Client: The target is a DUF1203 domain-containing protein from Pseudomonadota.

Target sequence: MTTPSSSLFPIRIVPLADAFLARVRAGADDQGQPVERHVARGGEPLRDCLRRALPGEAILLASYCPFTVAGPYREYGPVFVSASSQPAARLDTLPLDGEQPYLGAGFVLRAYSVDERIVDAKLSSPKAAETDLQAFLARDQVAFVLVRFAAYGCFALRVARRWK

Starting binder: NEEKLELLERQSRHIMRMMGKLARKMQEFLRFLEKHKGDLKENEFEVTQYKEQIAEIAEEIADDLEEFAENAEEYVQDLMAQ

Predicted starting complex, target first:
Amino acid sequence: MTTPSSSLFPIRIVPLADAFLARVRAGADDQGQPVERHVARGGEPLRDCLRRALPGEAILLASYCPFTVAGPYREYGPVFVSASSQPAARLDTLPLDGEQPYLGAGFVLRAYSVDERIVDAKLSSPKAAETDLQAFLARDQVAFVLVRFAAYGCFALRVARRWK
Amino acid sequence: NEEKLELLERQSRHIMRMMGKLARKMQEFLRFLEKHKGDLKENEFEVTQYKEQIAEIAEEIADDLEEFAENAEEYVQDLMAQ
Repeated sequence: MTTPSSSLFPIRIVPLADAFLARVRAGADDQGQPVERHVARGGEPLRDCLRRALPGEAILLASYCPFTVAGPYREYGPVFVSASSQPAARLDTLPLDGEQPYLGAGFVLRAYSVDERIVDAKLSSPKAAETDLQAFLARDQVAFVLVRFAAYGCFALRVARRWK
Repeated sequence: NEEKLELLERQSRHIMRMMGKLARKMQEFLRFLEKHKGDLKENEFEVTQYKEQIAEIAEEIADDLEEFAENAEEYVQDLMAQ
């Protein structure tokens, strides 16, 4: 029997680690491979900024691993980041707004345990996302949720509980 | 109040799980070093990855502990105000 908490947990958007961004901007990624330098066509999702790139922006394509535990759920995937040396954006709310929203119309939520095993997953949308994330994060077994873009399945952002 | 205590209890359980994760990663690194002590130069990339992963987990635990201490202080203040 699942008993909902008396209050939903607020969510925390976890930025990319400073160490990862420093490595990528110095030219190496999570697989020790050279980082690709590109000029944006426009619309590429910038994981450090949590927005879509403008045409003409200098951007980097790198391999990113959001996991620290070896095992069957560990994976690497492509991310674009800005070539500018700026800290990762710190957002209080999901990046759902604007003419070209970062998350788009549909995306996948994957809920993970502390040991980085998938606990549950759901296809979500801008209208449902906060409720779906709060429901996952209310479960003790869930440590964090990865949001992934629907079509290609690439990493979009990480969400954890905000402990208040 | 009851809601703040429940938050602290859940937060404590989360932190305990994260400490276990750190310990397991540290033990994994030590086993890797023992296995490769004769060829560490050839495994320099993996050594760097272990160190970064350990640092990432430790930093997250440190942040969680600071937040726990803040929440605990608020709870104690609420109890003393009753």

Consultant: Every structure and binding change discussed here is a computational prediction, not a measurement.

Client: Lys21, in the binder's first helix, touches target Val114 and Glu116, with a backbone hydrogen bond to the former and a salt bridge to the latter. Does p.Lys21Trp make a better or worse binder?

Consultant: A worse one, by prediction. No reliable pose emerges, but tryptophan is bulky and lacks the charge for that bridge.

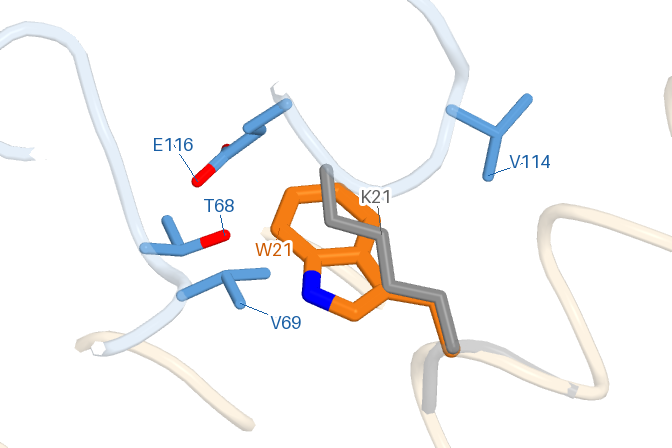
The p.Lys21Trp variant is overlaid on the earlier pose, with the old side chain gray, the new orange, and target Thr68, Val69, Val114 and Glu116 blue. In every panel, a dashed line is a polar contact in that particular model; only those that persist from model to model count as bonds in the text.

Client: Does binding get worse or better when p.Lys21Ala replaces that same lysine?

Consultant: Worse is the prediction, again without a dependable pose. A small residue also loses, suggesting that lysine's own interactions matter.

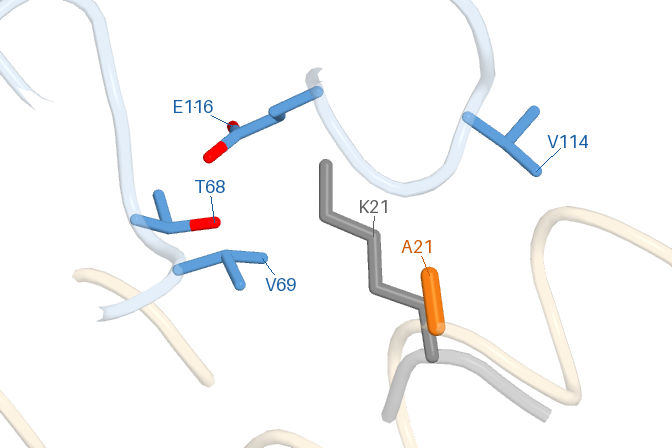
Mutation p.Lys21Ala is shown near target Val114 and Glu116.

Client: Phe45, in the binder's second helix, rests against target Gln31 and Gly32. Does p.Phe45Leu give better affinity than the current lead?

Consultant: No, poorer predicted affinity. The pose is uncertain, though leucine may cover this loop less well than a flat ring.

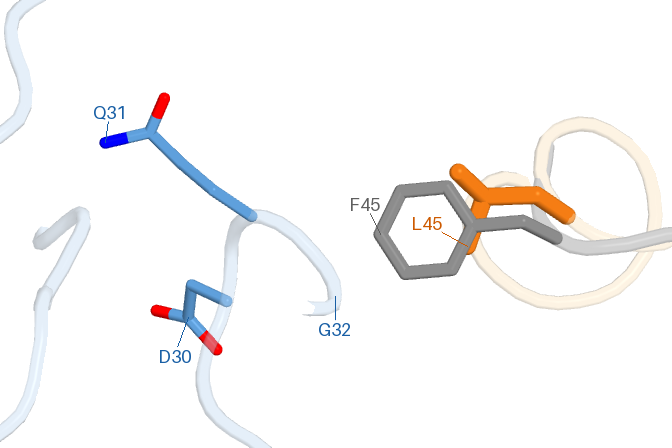
Mutation p.Phe45Leu appears with target Asp30, Gln31 and Gly32.

Client: Binder Leu7, in the first helix, contacts target Phe9, Trp163 and Lys164. Would p.Leu7Phe improve our hit?

Consultant: No, a predicted setback. The ring may be too large here, but there is no trustworthy pose to confirm it.

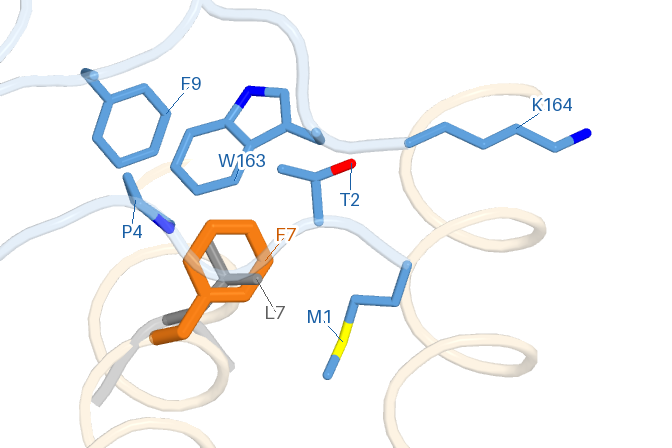
Mutation p.Leu7Phe is drawn with target Phe9, Trp163 and Lys164.

Client: Binder Arg10 touches target Phe9 and Trp163, hydrogen-bonds to the Ala138 backbone and pairs with Asp140, but lies near positive Arg161. Is p.Arg10Ile a better or worse binder?

Consultant: Neither; it is predicted to stay comparable. Isoleucine keeps both aromatic contacts. Less repulsion and new contacts elsewhere, including a bridge from binder Arg17 to target Asp140, may offset the lost polar bonds.

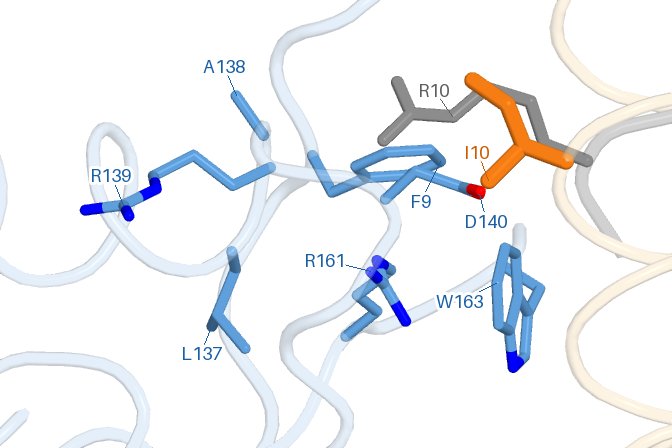
Mutation p.Arg10Ile is shown among target Phe9, Ala138, Asp140, Arg161 and Trp163.

Client: Binder Gln11 leans on target Trp163. Does binding get worse or better with p.Gln11Phe?

Consultant: Most likely neither, as modelled. Phenylalanine still meets Trp163, while binder Leu7 loses target Phe9.

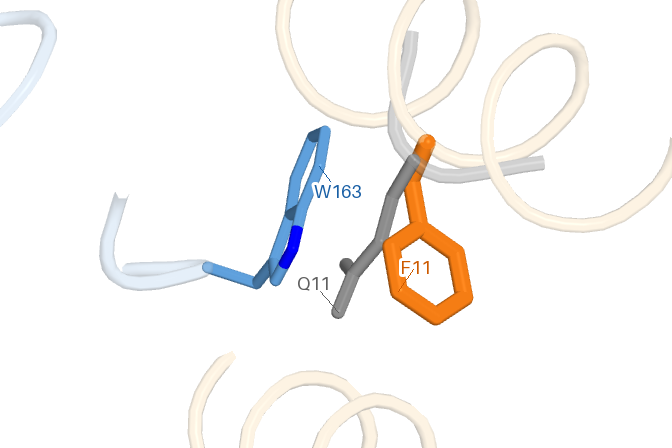
Mutation p.Gln11Phe appears beside target Trp163.

Client: Binder Glu67, in the second helix, touches target Trp163 and hydrogen-bonds to its backbone. Does p.Glu67Asp give better affinity?

Consultant: Yes, better predicted affinity, making it the current lead. Asp67 contacts target Trp163 and Lys164, binder Asn71 takes over the backbone bond, and binder Glu70 pairs with Lys164. The shorter acid may let the target's C-terminus settle against this helix.

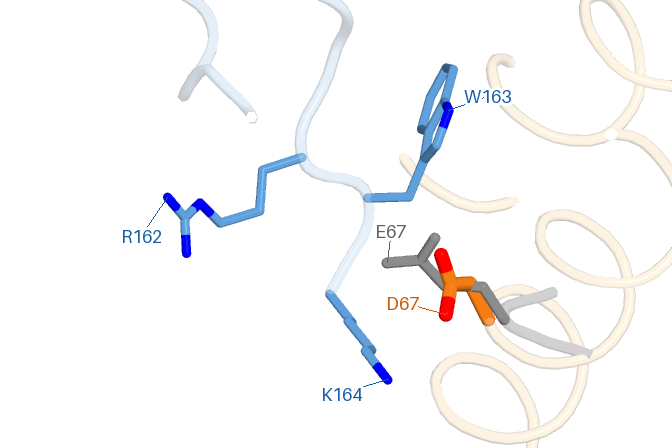
Mutation p.Glu67Asp is drawn with target Arg162, Trp163 and Lys164.

Client: Binder His14, in the first helix, touches target Trp163. Would switching to p.His14Met improve our hit?

Consultant: No, the predicted change is lateral. Methionine adds target Val114 and Ala143, but binder Met18 loses Val114, perhaps cancelling the gain.

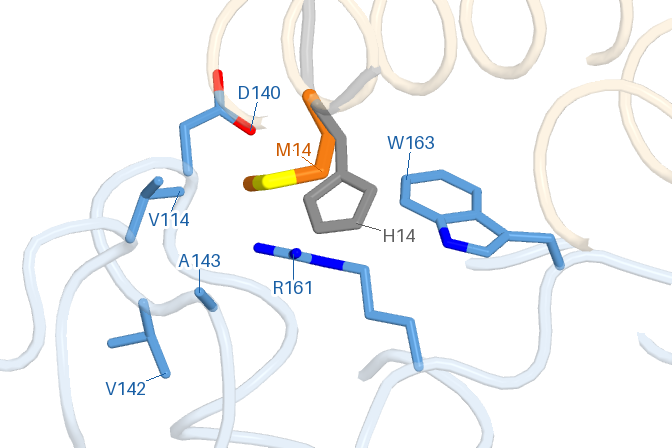
Mutation p.His14Met is shown with target Val114, Ala143 and Trp163.

Client: Binder Phe45 now covers target Asp30, Gln31 and Gly32. Does p.Phe45Thr make a better or worse binder?

Consultant: A worse one, the predictions say. Threonine holds no lasting contact, probably being too short to reach the loop.

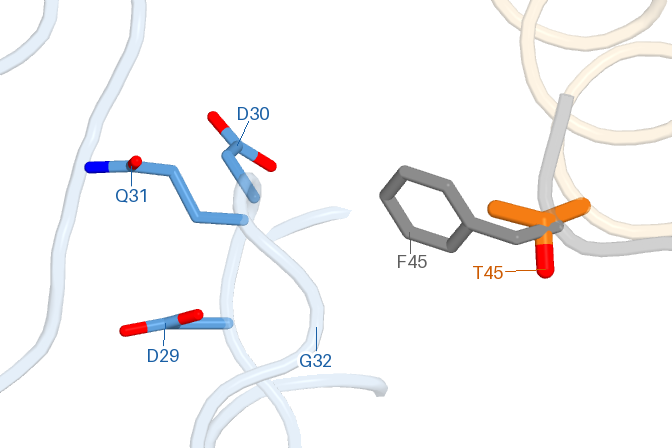
Mutation p.Phe45Thr appears with target Asp30, Gln31 and Gly32.

Client: Back at binder Gln11, against target Trp163, is binding worse or better with p.Gln11Leu?

Consultant: Neither is expected. Leucine keeps that contact while others shift, so extra hydrophobicity here seems to buy little.

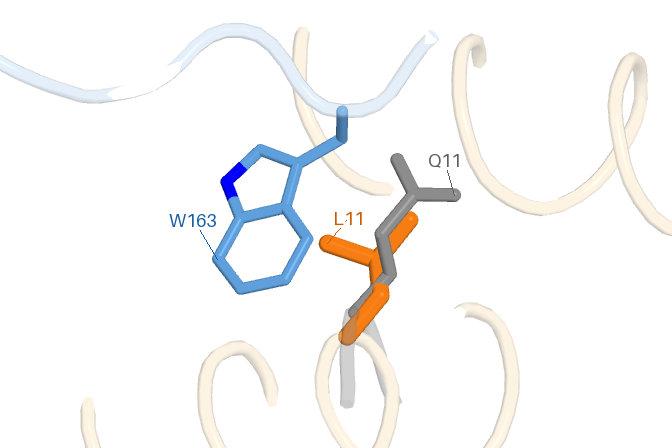
Mutation p.Gln11Leu is drawn beside target Trp163.

Client: Binder Asp63, in the second helix, has no stable target partner. Does p.Asp63Tyr give better affinity than the current lead?

Consultant: Yes, computed affinity improves, and the mutation is kept. Tyrosine lies against Arg12 on a target strand, plausibly because rings pack well on arginine. Elsewhere, the gains include binder Ile57 meeting target Thr68.

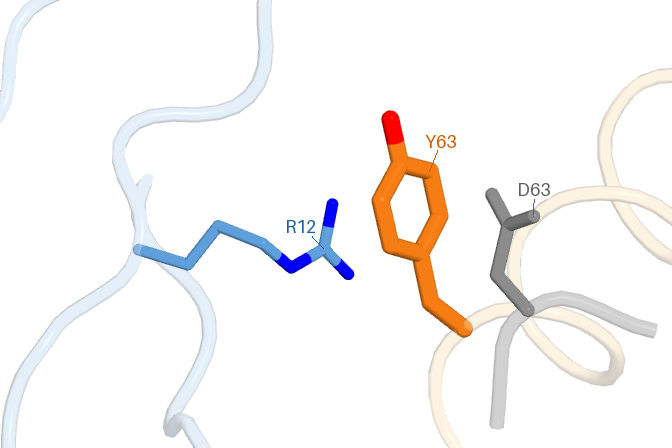
Mutation p.Asp63Tyr is shown beside target Arg12.

Client: Binder His14 now touches target Ala143 and Trp163. Would p.His14Phe improve our hit?

Consultant: Yes, a large predicted improvement, and this variant becomes the current lead. Phenylalanine keeps both contacts and adds target Val114, while binder Glu66 pairs with target Arg162. A rigid, nonpolar ring may fill this hydrophobic patch better than polar histidine or flexible methionine, though the methionine result comes from an earlier lead.

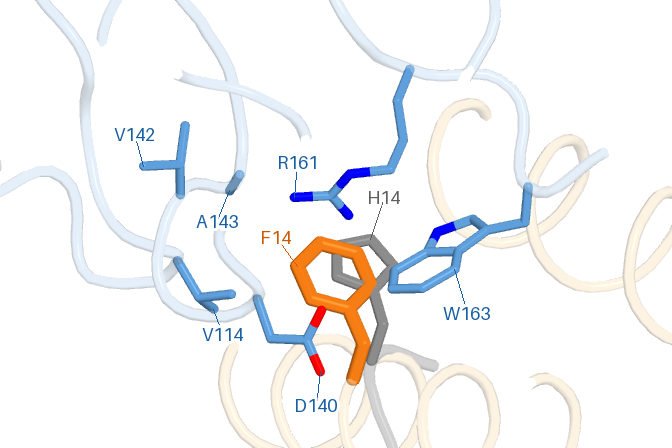
Mutation p.His14Phe appears among target Val114, Ala143 and Trp163.

Client: Binder Lys21 still bonds to target Val114 and Glu116. Is p.Lys21Ile a better or worse binder?

Consultant: A worse one, as computed. Isoleucine touches target Val114 and Asp115 but makes neither of lysine's polar bonds, and binder Arg24 loses its bridge to Asp115. Packing alone apparently cannot compensate.

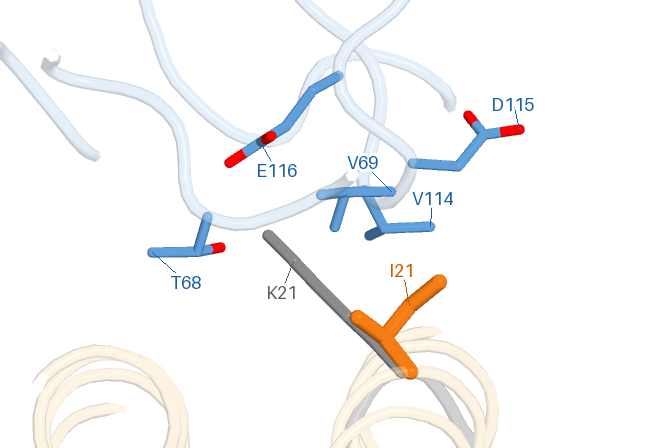
Mutation p.Lys21Ile is drawn with target Val114, Asp115 and Glu116.

Client: Binder Tyr63 rests on target Arg12. Does binding get worse or better with the reversal, p.Tyr63Asp?

Consultant: Worse, by prediction. Aspartate forms a salt bridge with Arg12, but binder Glu60 switches from Arg12 to target Arg158, and binder Glu66 loses target Arg162. The new charge pair seems a poor trade for the ring.

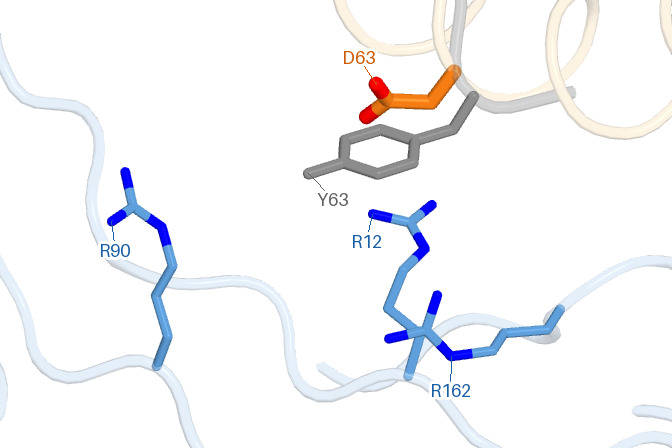
Mutation p.Tyr63Asp is shown with target Arg12, Arg90 and Arg162.

Client: Binder Asn71 hydrogen-bonds to the backbone of target Trp163. Does p.Asn71Leu give better affinity?

Consultant: No, poorer modelled affinity. Leucine only grazes Trp163, and its side chain cannot hydrogen-bond, which probably explains the loss.

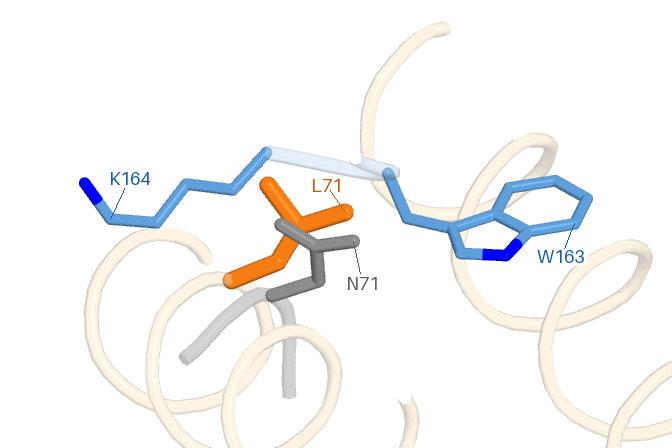
Mutation p.Asn71Leu appears near target Trp163 and Lys164.

Client: Returning to binder Tyr63 on target Arg12, would p.Tyr63Phe improve our hit?

Consultant: No, it is predicted to be a sideways move, so tyrosine stays. Phenylalanine also lies against Arg12, suggesting that the ring matters more than the hydroxyl.

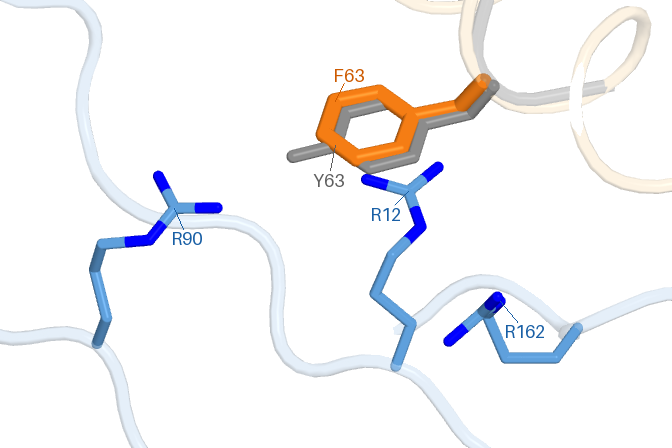
Mutation p.Tyr63Phe is drawn with target Arg12, Arg90 and Arg162.

Client: Binder Glu70 forms a salt bridge with target Lys164. Does p.Glu70Trp make a better or worse binder?

Consultant: Neither; predicted binding stays comparable. Tryptophan lies along Lys164, perhaps replacing charge attraction with packing of similar worth.

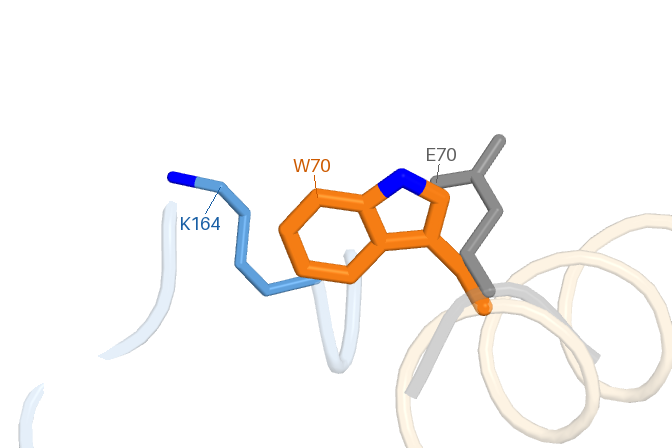
Mutation p.Glu70Trp is shown beside target Lys164.

Client: Given binder Lys21's bonds to target Val114 and Glu116, is binding worse or better with p.Lys21Tyr?

Consultant: Far worse, the predictions say. Tyrosine hydrogen-bonds to target Thr68 and touches Val69 and Val114, but both of lysine's bonds vanish, and binder Arg17 and Ile57 lose packing contacts. The ring may disturb its surroundings as well as removing the charge.

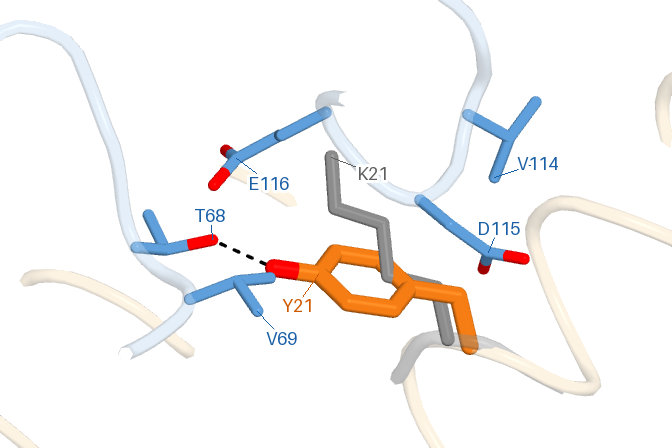
Mutation p.Lys21Tyr appears with target Thr68, Val69, Val114 and Glu116.

Client: Which variant is best overall?

Consultant: The one carrying p.Glu67Asp, p.Asp63Tyr and p.His14Phe. It is predicted to bind far better than the start, with a confidently modelled interface.

Its sequence: NEEKLELLERQSRFIMRMMGKLARKMQEFLRFLEKHKGDLKENEFEVTQYKEQIAEIAEEIAYDLEDFAENAEEYVQDLMAQ

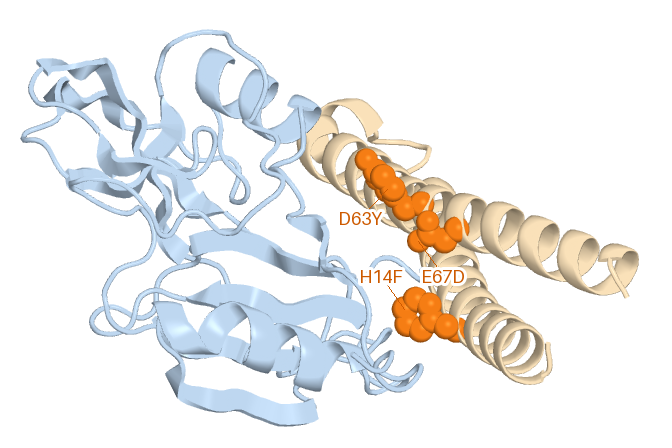
The whole final complex shows the target in pale blue and the binder in pale orange, with the side chains from p.His14Phe, p.Asp63Tyr and p.Glu67Asp as orange spheres.

Client: What does this target want from a binder?

Consultant: On the binder's first helix, the predictions favor Leu7 against target Phe9 and Trp163, and the nonpolar ring of Phe14 among target Val114, Ala143 and Trp163. They also favor long, positive Lys21, which reaches both Glu116 and the Val114 backbone on the target.

On the second helix, they favor Phe45 over the target's Asp30 to Gly32 loop, and tyrosine or phenylalanine at position 63 against target Arg12. The binder's short, acidic Asp67 and hydrogen-bonding Asn71 suit the target's positively charged C-terminus.

Binder positions 10, 11 and 70 tolerate the hydrophobic replacements tried, without predicted gain. The predictions argue against uncharged residues at 21, phenylalanine at 7, removing the rings at 45 or 63, and giving up the hydrogen bond at 71.